The target was a TFIIEalpha/SarR/Rpc3 HTH domain-containing protein.

Target sequence: MKKLFVKALINVFGMDKEDAVAVARTVENVFDGKEEVEDMSIDKHVRSLFYELHRERLLKLRREEYKKKGKYIRKYYWSFNYEAIREEAYREHKEDEYRIYHRLPESAWLVHSYTT

Starting nanobody (VHH), numbered sequentially along the chain: EVQLLESGGGLVQPGGSLRLSCAASGFVFMLHYMSWVRQAPGKGPEWVSGISLSGVKTYYADSVQGRFTISRDNSKNTLYLQMNSLRAEDTAVYYCARDKEYRGRDLNTLDAIASRGQGTLVTVSS

Predicted structure:
Amino acid sequence: MKKLFVKALINVFGMDKEDAVAVARTVENVFDGKEEVEDMSIDKHVRSLFYELHRERLLKLRREEYKKKGKYIRKYYWSFNYEAIREEAYREHKEDEYRIYHRLPESAWLVHSYTT
Amino acid sequence: EVQLLESGGGLVQPGGSLRLSCAASGFVFMLHYMSWVRQAPGKGPEWVSGISLSGVKTYYADSVQGRFTISRDNSKNTLYLQMNSLRAEDTAVYYCARDKEYRGRDLNTLDAIASRGQGTLVTVSS
């Protein structure tokens, strides 16, 4: 599943393999082999990543409500969206805006970045 | 709202060292390439260095290659620039800037400058 998640990240975000591996490692370290992780247990910087991955359907969020000591408690749990991850990992990669940018002479972008 | 807060600038002698920091908020830091850009008095902005999401790939302008080291700590949403062997020509306001975004939009250097913080002044003077 990690290899599929890496491929999904490459296809969805247009990132290179090293960056996709780093993102995947960050996410998988939070899960630590568990099927679900509670939203409030996640460091705030990683939670923003989780919301972006959710926006792209790669993670899903489940709500749980129960009563404890007379109060309603709402908890939210993250999990991998394996179906979507598989779909994105096997999707034919499109020539998108990111790919068009990478096809332009790197000197046009990097000259602007390196000299100005 | 995107916020980039640079710090660590100051007055140093030629040959000295400084370490700049940039605290980022308001965007998903680890999904963006980041850059340092500098602007000397009376001159236009000059791109200095860039770094990939993971930090594995680093890029430097010829004028700073071998003297400056860019790094990032994604767990702290912080970008760094270690500046060694400083020269008078390095005197400038240094800006942390968001570079290209991996959500289907690319930022060029002009867009990165528009998203930059307020800067930190580095003065290299004997």

Every structure and binding outcome described here was predicted by computation, not measured.

The first round changed the binder's methionine 30 to serine and threonine 109 to glutamine. Met30, in CDR1, had rested against target Val23, Thr26 and Leu49, while Thr109 grazed target Trp109 and His112. Our model suggested that the pair greatly hindered recognition of the target. No reliable pose emerged, perhaps because serine could not cover that largely nonpolar patch. The starting design remained the running best.

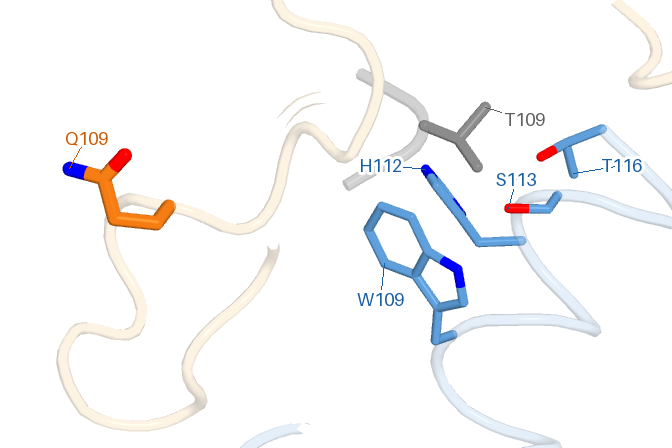
Threonine 109 to glutamine, overlaid on the earlier pose, with the old side chain gray, the new one orange, and target residues including Trp109 and His112 blue. Here and below, any dashes link polar atoms that lie close in one sampled model; a bond that most other predictions lack is treated as absent in the text.

Round two changed lysine 100 to arginine in CDR3, where the lysine lay against target Tyr101. According to the structural model, binding was essentially unaffected, and the mutation was not kept. Arg100 preserved the charge but only brushed Tyr101, and the shifted binder gained packing on target Ala108 while its Arg103 left target Phe13.

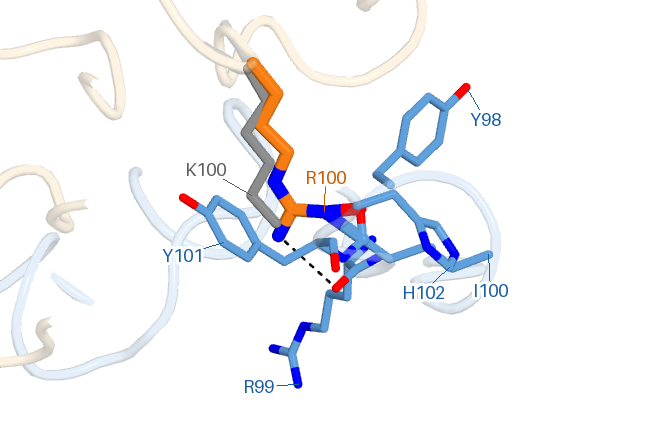
Lysine 100 to arginine near target Tyr98 and Tyr101, overlaid on the new pose.

Round three changed methionine 30 to tryptophan, against target Val23, Thr26 and Leu49. The prediction marked this as probably a far worse binder. It could not be placed reliably, suggesting that a rigid double ring did not fit where flexible methionine had.

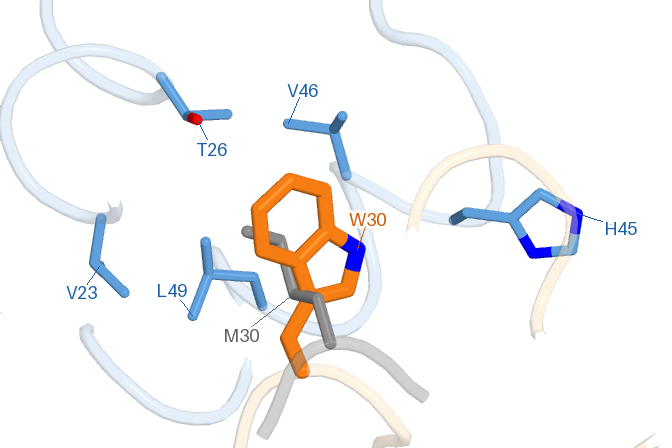
Methionine 30 to tryptophan among target Val23, Thr26 and Leu49.

Round four changed serine 52 to lysine and asparagine 108 to leucine. Ser52 had lightly touched target Asp19, and Asn108 had no regular partner. Our model suggested that the pair hindered recognition. The pose was uncertain, though lysine may have been too long to exploit the nearby negative charge.

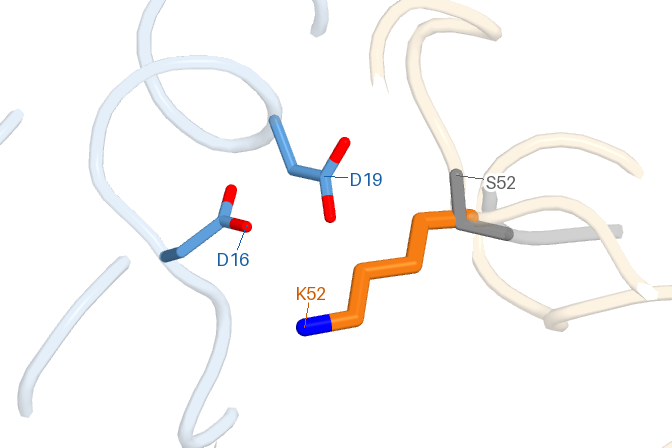
Serine 52 to lysine near target Asp16 and Asp19.

Round five changed serine 52 to glycine, beside target Asp19, and lysine 100 to arginine, against target Tyr101. According to the structural model, binding decreased sharply, with no dependable pose. Since Arg100 alone had been neutral, suspicion fell on glycine, which may have loosened CDR2.

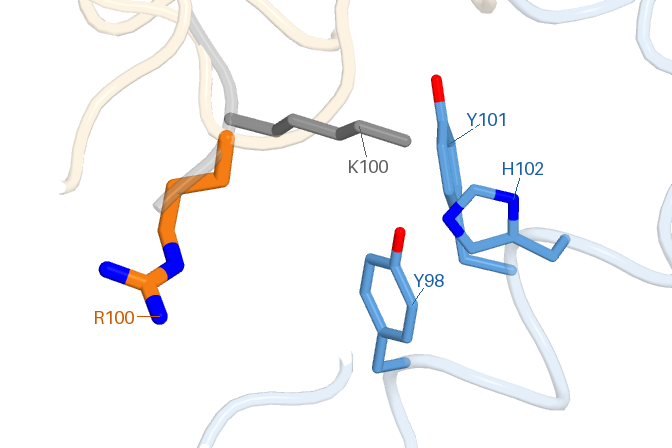
Lysine 100 to arginine near target Tyr101, overlaid on the earlier pose.

Round six changed leucine 31 to phenylalanine and tyrosine 33 to lysine. Leu31 had leaned on target Leu49 and Glu52, while Tyr33 skimmed target Asp16 and Asp19. The variant was predicted to be a much poorer binder. It had no convincing pose, and either crowding at 31 or losing the ring at 33 could have been responsible.

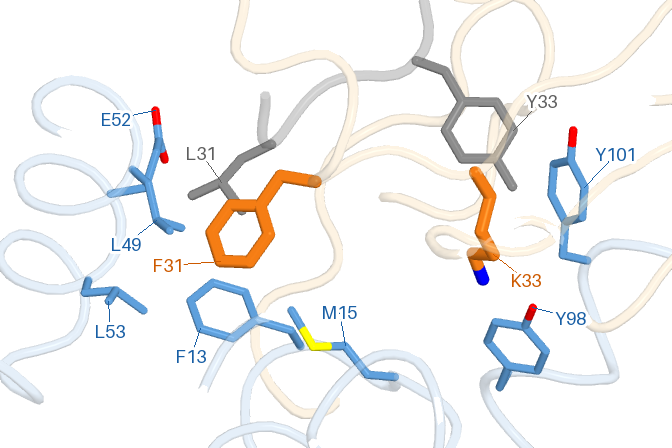
Leucine 31 to phenylalanine and tyrosine 33 to lysine, with target Phe13, Met15, Leu49 and Glu52.

Round seven changed serine 54 to threonine and leucine 110 to isoleucine. Ser54 had held target Asp19 through backbone and side-chain hydrogen bonds, whereas Leu110 made no lasting contact. Our model suggested that recognition suffered. No clear pose remained, possibly because threonine's extra methyl group crowded Asp19.

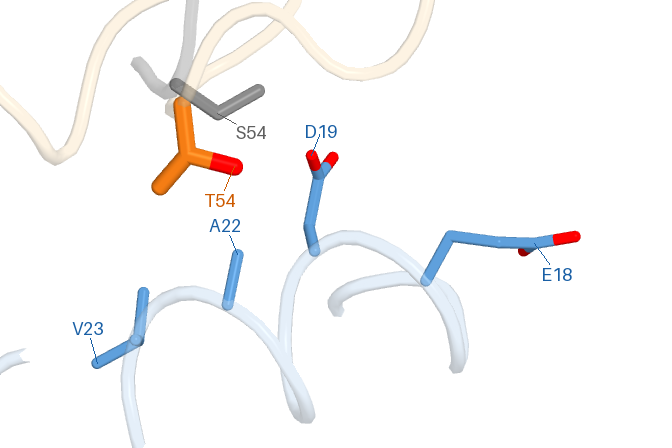
Serine 54 to threonine beside target Asp19 and Ala22.

Round eight changed leucine 53 to valine and tyrosine 102 to glutamine. Leu53 had touched target Met15 and Asp19, with a backbone hydrogen bond to the latter, and Tyr102 lay on target Phe13. According to the structural model, binding increased, and this became the running best. Val53 kept the Asp19 contacts but not Met15. As the pose shifted, binder residues 102 and 103 left Phe13, while binder Leu31 gained target Phe13 and Val23. Better seating of Leu31 may have helped, but neither mutation could be credited alone.

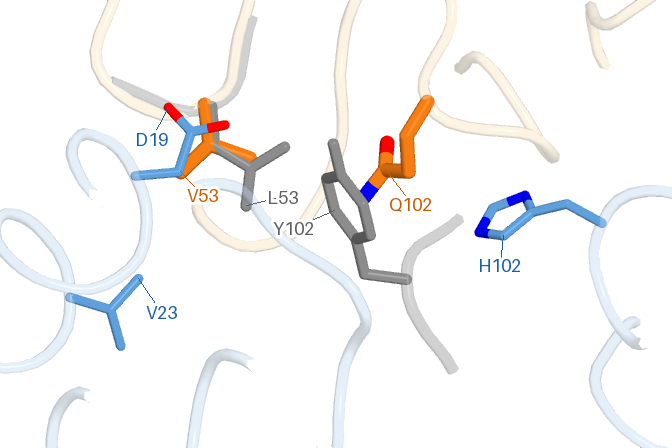
Leucine 53 to valine and tyrosine 102 to glutamine, overlaid on the new pose with target Asp19, Val23 and His102.

Round nine changed leucine 31 to valine, at a position now touching target Phe13, Val23, Leu49 and Glu52. By prediction, this was probably a far worse binder. It lacked a trustworthy pose, plausibly because valine was too short to bridge those residues.

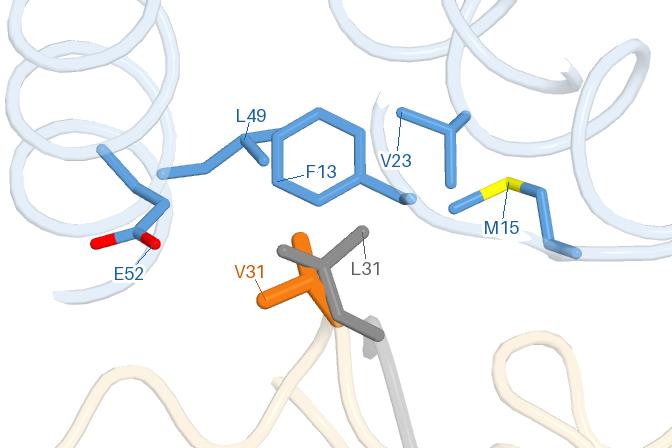
Leucine 31 to valine among target Phe13, Val23, Leu49 and Glu52.

Round ten changed valine 28 to alanine and serine 54 to alanine. Val28 had sat against target Ser48 and Leu49, and Ser54 hydrogen-bonded to target Asp19. Our model suggested little effect on recognition, so the running best stood. Ala28 retained only Ser48, while Ala54 kept its backbone bond and packing. In the shifted pose, binder Met30 and Val56 settled onto target Val23 and Glu18, respectively, perhaps compensating. The serine hydroxyl appeared dispensable here.

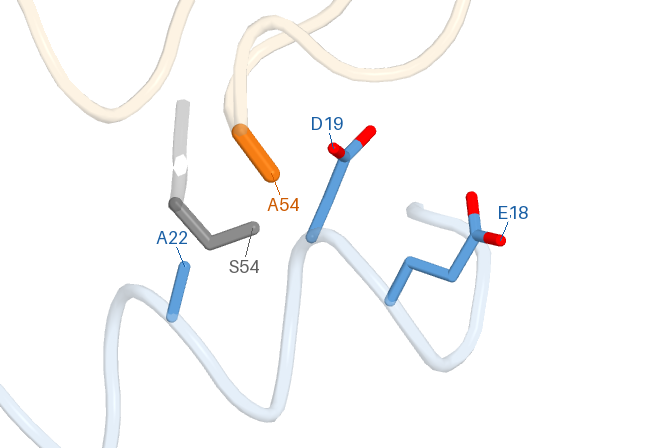
Serine 54 to alanine beside target Glu18, Asp19 and Ala22.

Round eleven changed valine 53 to lysine and lysine 100 to leucine. Val53 had contacted target Asp19, while Lys100 no longer had a consistent partner. The prediction indicated a weaker binder. Lys53 reached target Met15 and kept Asp19, but the pose moved and binder Leu31 lost target Phe13 and Val23, a possible cause of the decline.

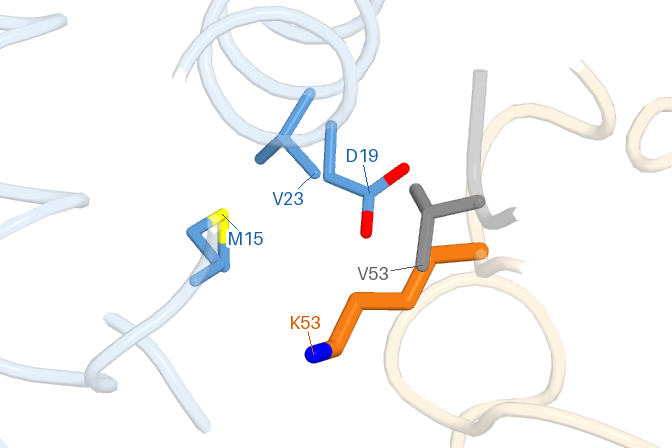
Valine 53 to lysine near target Met15, Asp19 and Val23.

Round twelve changed valine 56 to isoleucine, where the valine just reached target Glu18. According to the structural model, binding stayed about the same, and the mutation was dropped. Ile56 met Glu18 more fully, but extra hydrocarbon against a charged residue presumably offered little.

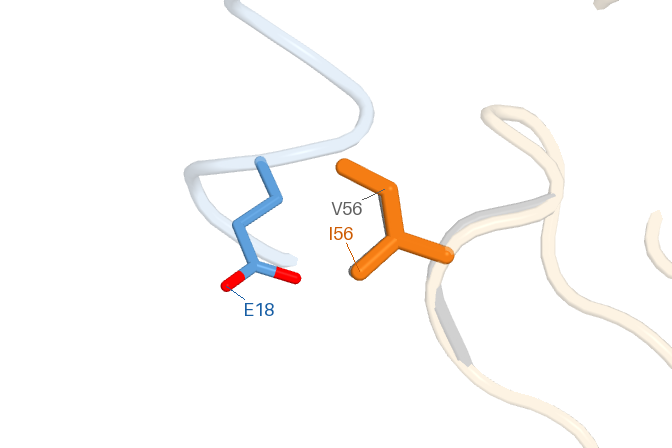
Valine 56 to isoleucine beside target Glu18, overlaid on the new pose.

Round thirteen changed serine 54 to threonine and lysine 100 to isoleucine. Ser54 had bonded to target Asp19, and Lys100 lacked stable contacts. The variant was expected to bind far worse and had no settled pose. Both Thr54 variants had now lost ground while alanine was tolerated, suggesting little room for branching, although threonine was never tested alone.

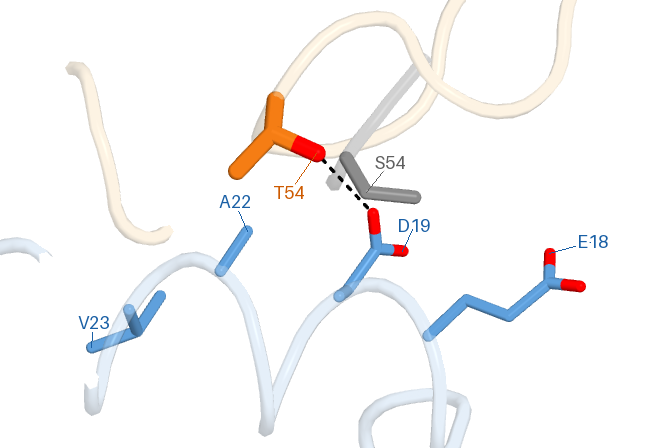
Serine 54 to threonine with target Glu18, Asp19, Ala22 and Val23.

Round fourteen changed valine 28 to threonine, against target Ser48 and Leu49. Our model suggested that this enhanced recognition, and it was carried into the running best. Thr28 kept both contacts, added packing against target Glu52, and hydrogen-bonded to Glu52 and to the side chain and backbone of Ser48. Threonine resembles valine in shape, so it probably satisfied these polar neighbors without sacrificing fit.

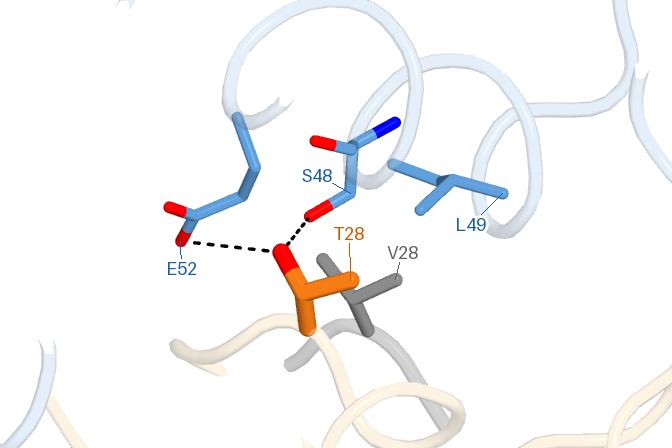
Valine 28 to threonine beside target Ser48, Leu49 and Glu52.

Round fifteen changed valine 53 to leucine and aspartate 99 to asparagine. Val53 by then only rested against target Asp19, and Asp99 had no persistent contact. According to the structural model, binding increased, giving a new running best. The restored Leu53 recovered target Met15 and the backbone bond to Asp19. Asn99 gained no partner, though removing a negative charge may have suited this acidic site. The two effects could not be separated.

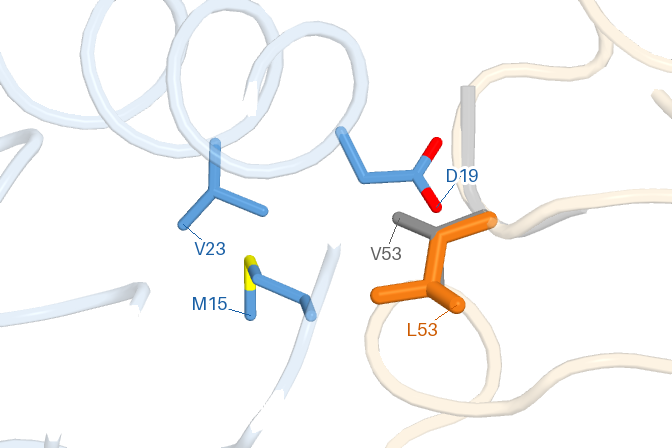
Valine 53 to leucine near target Met15, Asp19 and Val23.

Round sixteen changed threonine 28 to asparagine and methionine 30 to valine. Thr28 had bonded to target Ser48 and Glu52, and Met30 now lay against target Val46 and Leu49. The prediction pointed to a far worse binder. No reliable pose was found, perhaps because asparagine misplaced the hydrogen bonds or valine lacked methionine's reach.

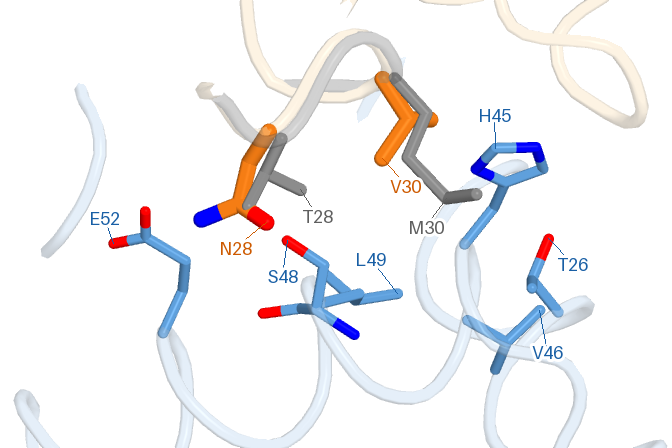
Threonine 28 to asparagine and methionine 30 to valine, overlaid on the earlier pose with target Val46, Ser48, Leu49 and Glu52.

Round seventeen changed leucine 53 to phenylalanine and lysine 57 to serine. Leu53 had contacted target Met15 and Asp19, while Lys57 formed salt bridges with target Asp16 and Glu18. Our model suggested that the pair severely hindered recognition, and it was not kept. Phe53 preserved leucine's contacts and binder Ser52 gained a hydrogen bond to Asp19, but Ser57 held nothing. The lost salt bridges were therefore the likelier cause.

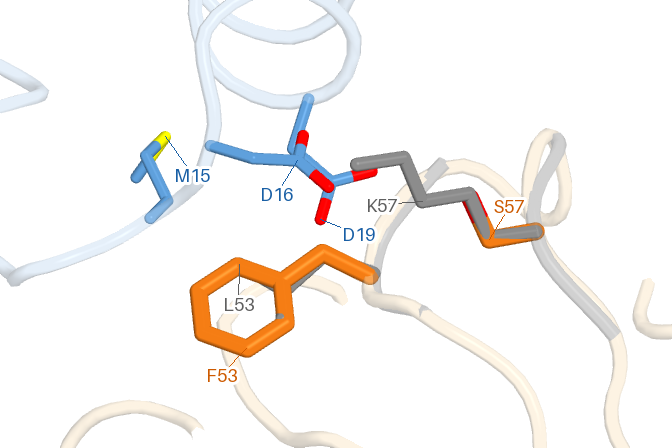
Leucine 53 to phenylalanine and lysine 57 to serine, overlaid on the new pose with target Met15, Asp16 and Asp19.

The best design overall came from round fifteen, carrying valine 28 to threonine, aspartate 99 to asparagine and tyrosine 102 to glutamine. It was predicted to bind far better than the start, with moderate confidence in its interface.

Final sequence: EVQLLESGGGLVQPGGSLRLSCAASGFTFMLHYMSWVRQAPGKGPEWVSGISLSGVKTYYADSVQGRFTISRDNSKNTLYLQMNSLRAEDTAVYYCARNKEQRGRDLNTLDAIASRGQGTLVTVSS

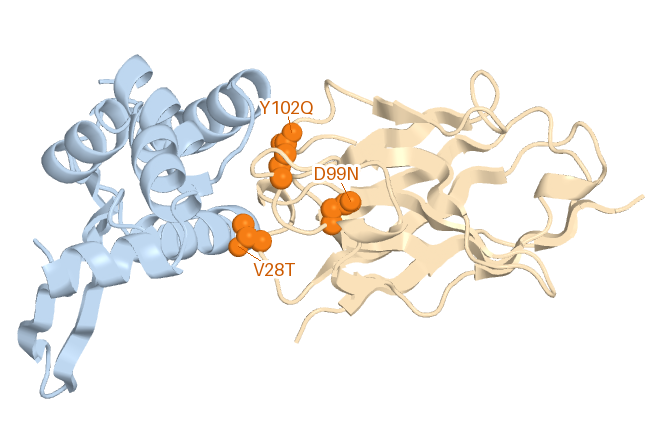
The final complex, with the target pale blue, the binder pale orange and side chains differing from the start as orange spheres.

Against this target, the predictions favored an interface carried mainly by CDR1 and CDR2. In CDR1, they preferred a compact hydroxyl-bearing threonine at 28 for target Ser48 and Glu52, flexible nonpolar methionine at 30 for target Val46 and Leu49, and leucine at 31 for target Phe13, Leu49 and Glu52. In CDR2, they favored an aliphatic residue at 53 and a small unbranched one at 54, both offering their backbones to target Asp19, with a positive charge at 57 for target Asp16 and Glu18. Binder Asn77 and Arg103, never varied, added hydrogen bonds to target His45 and the backbone of target Val12, respectively.

The predictions argued against shortening the side chains at 30 and 31 or making them aromatic. Less certainly, because these mutations came in pairs, they also disfavored glycine or lysine at 52, lysine at 53, threonine at 54 and loss of the charge at 57.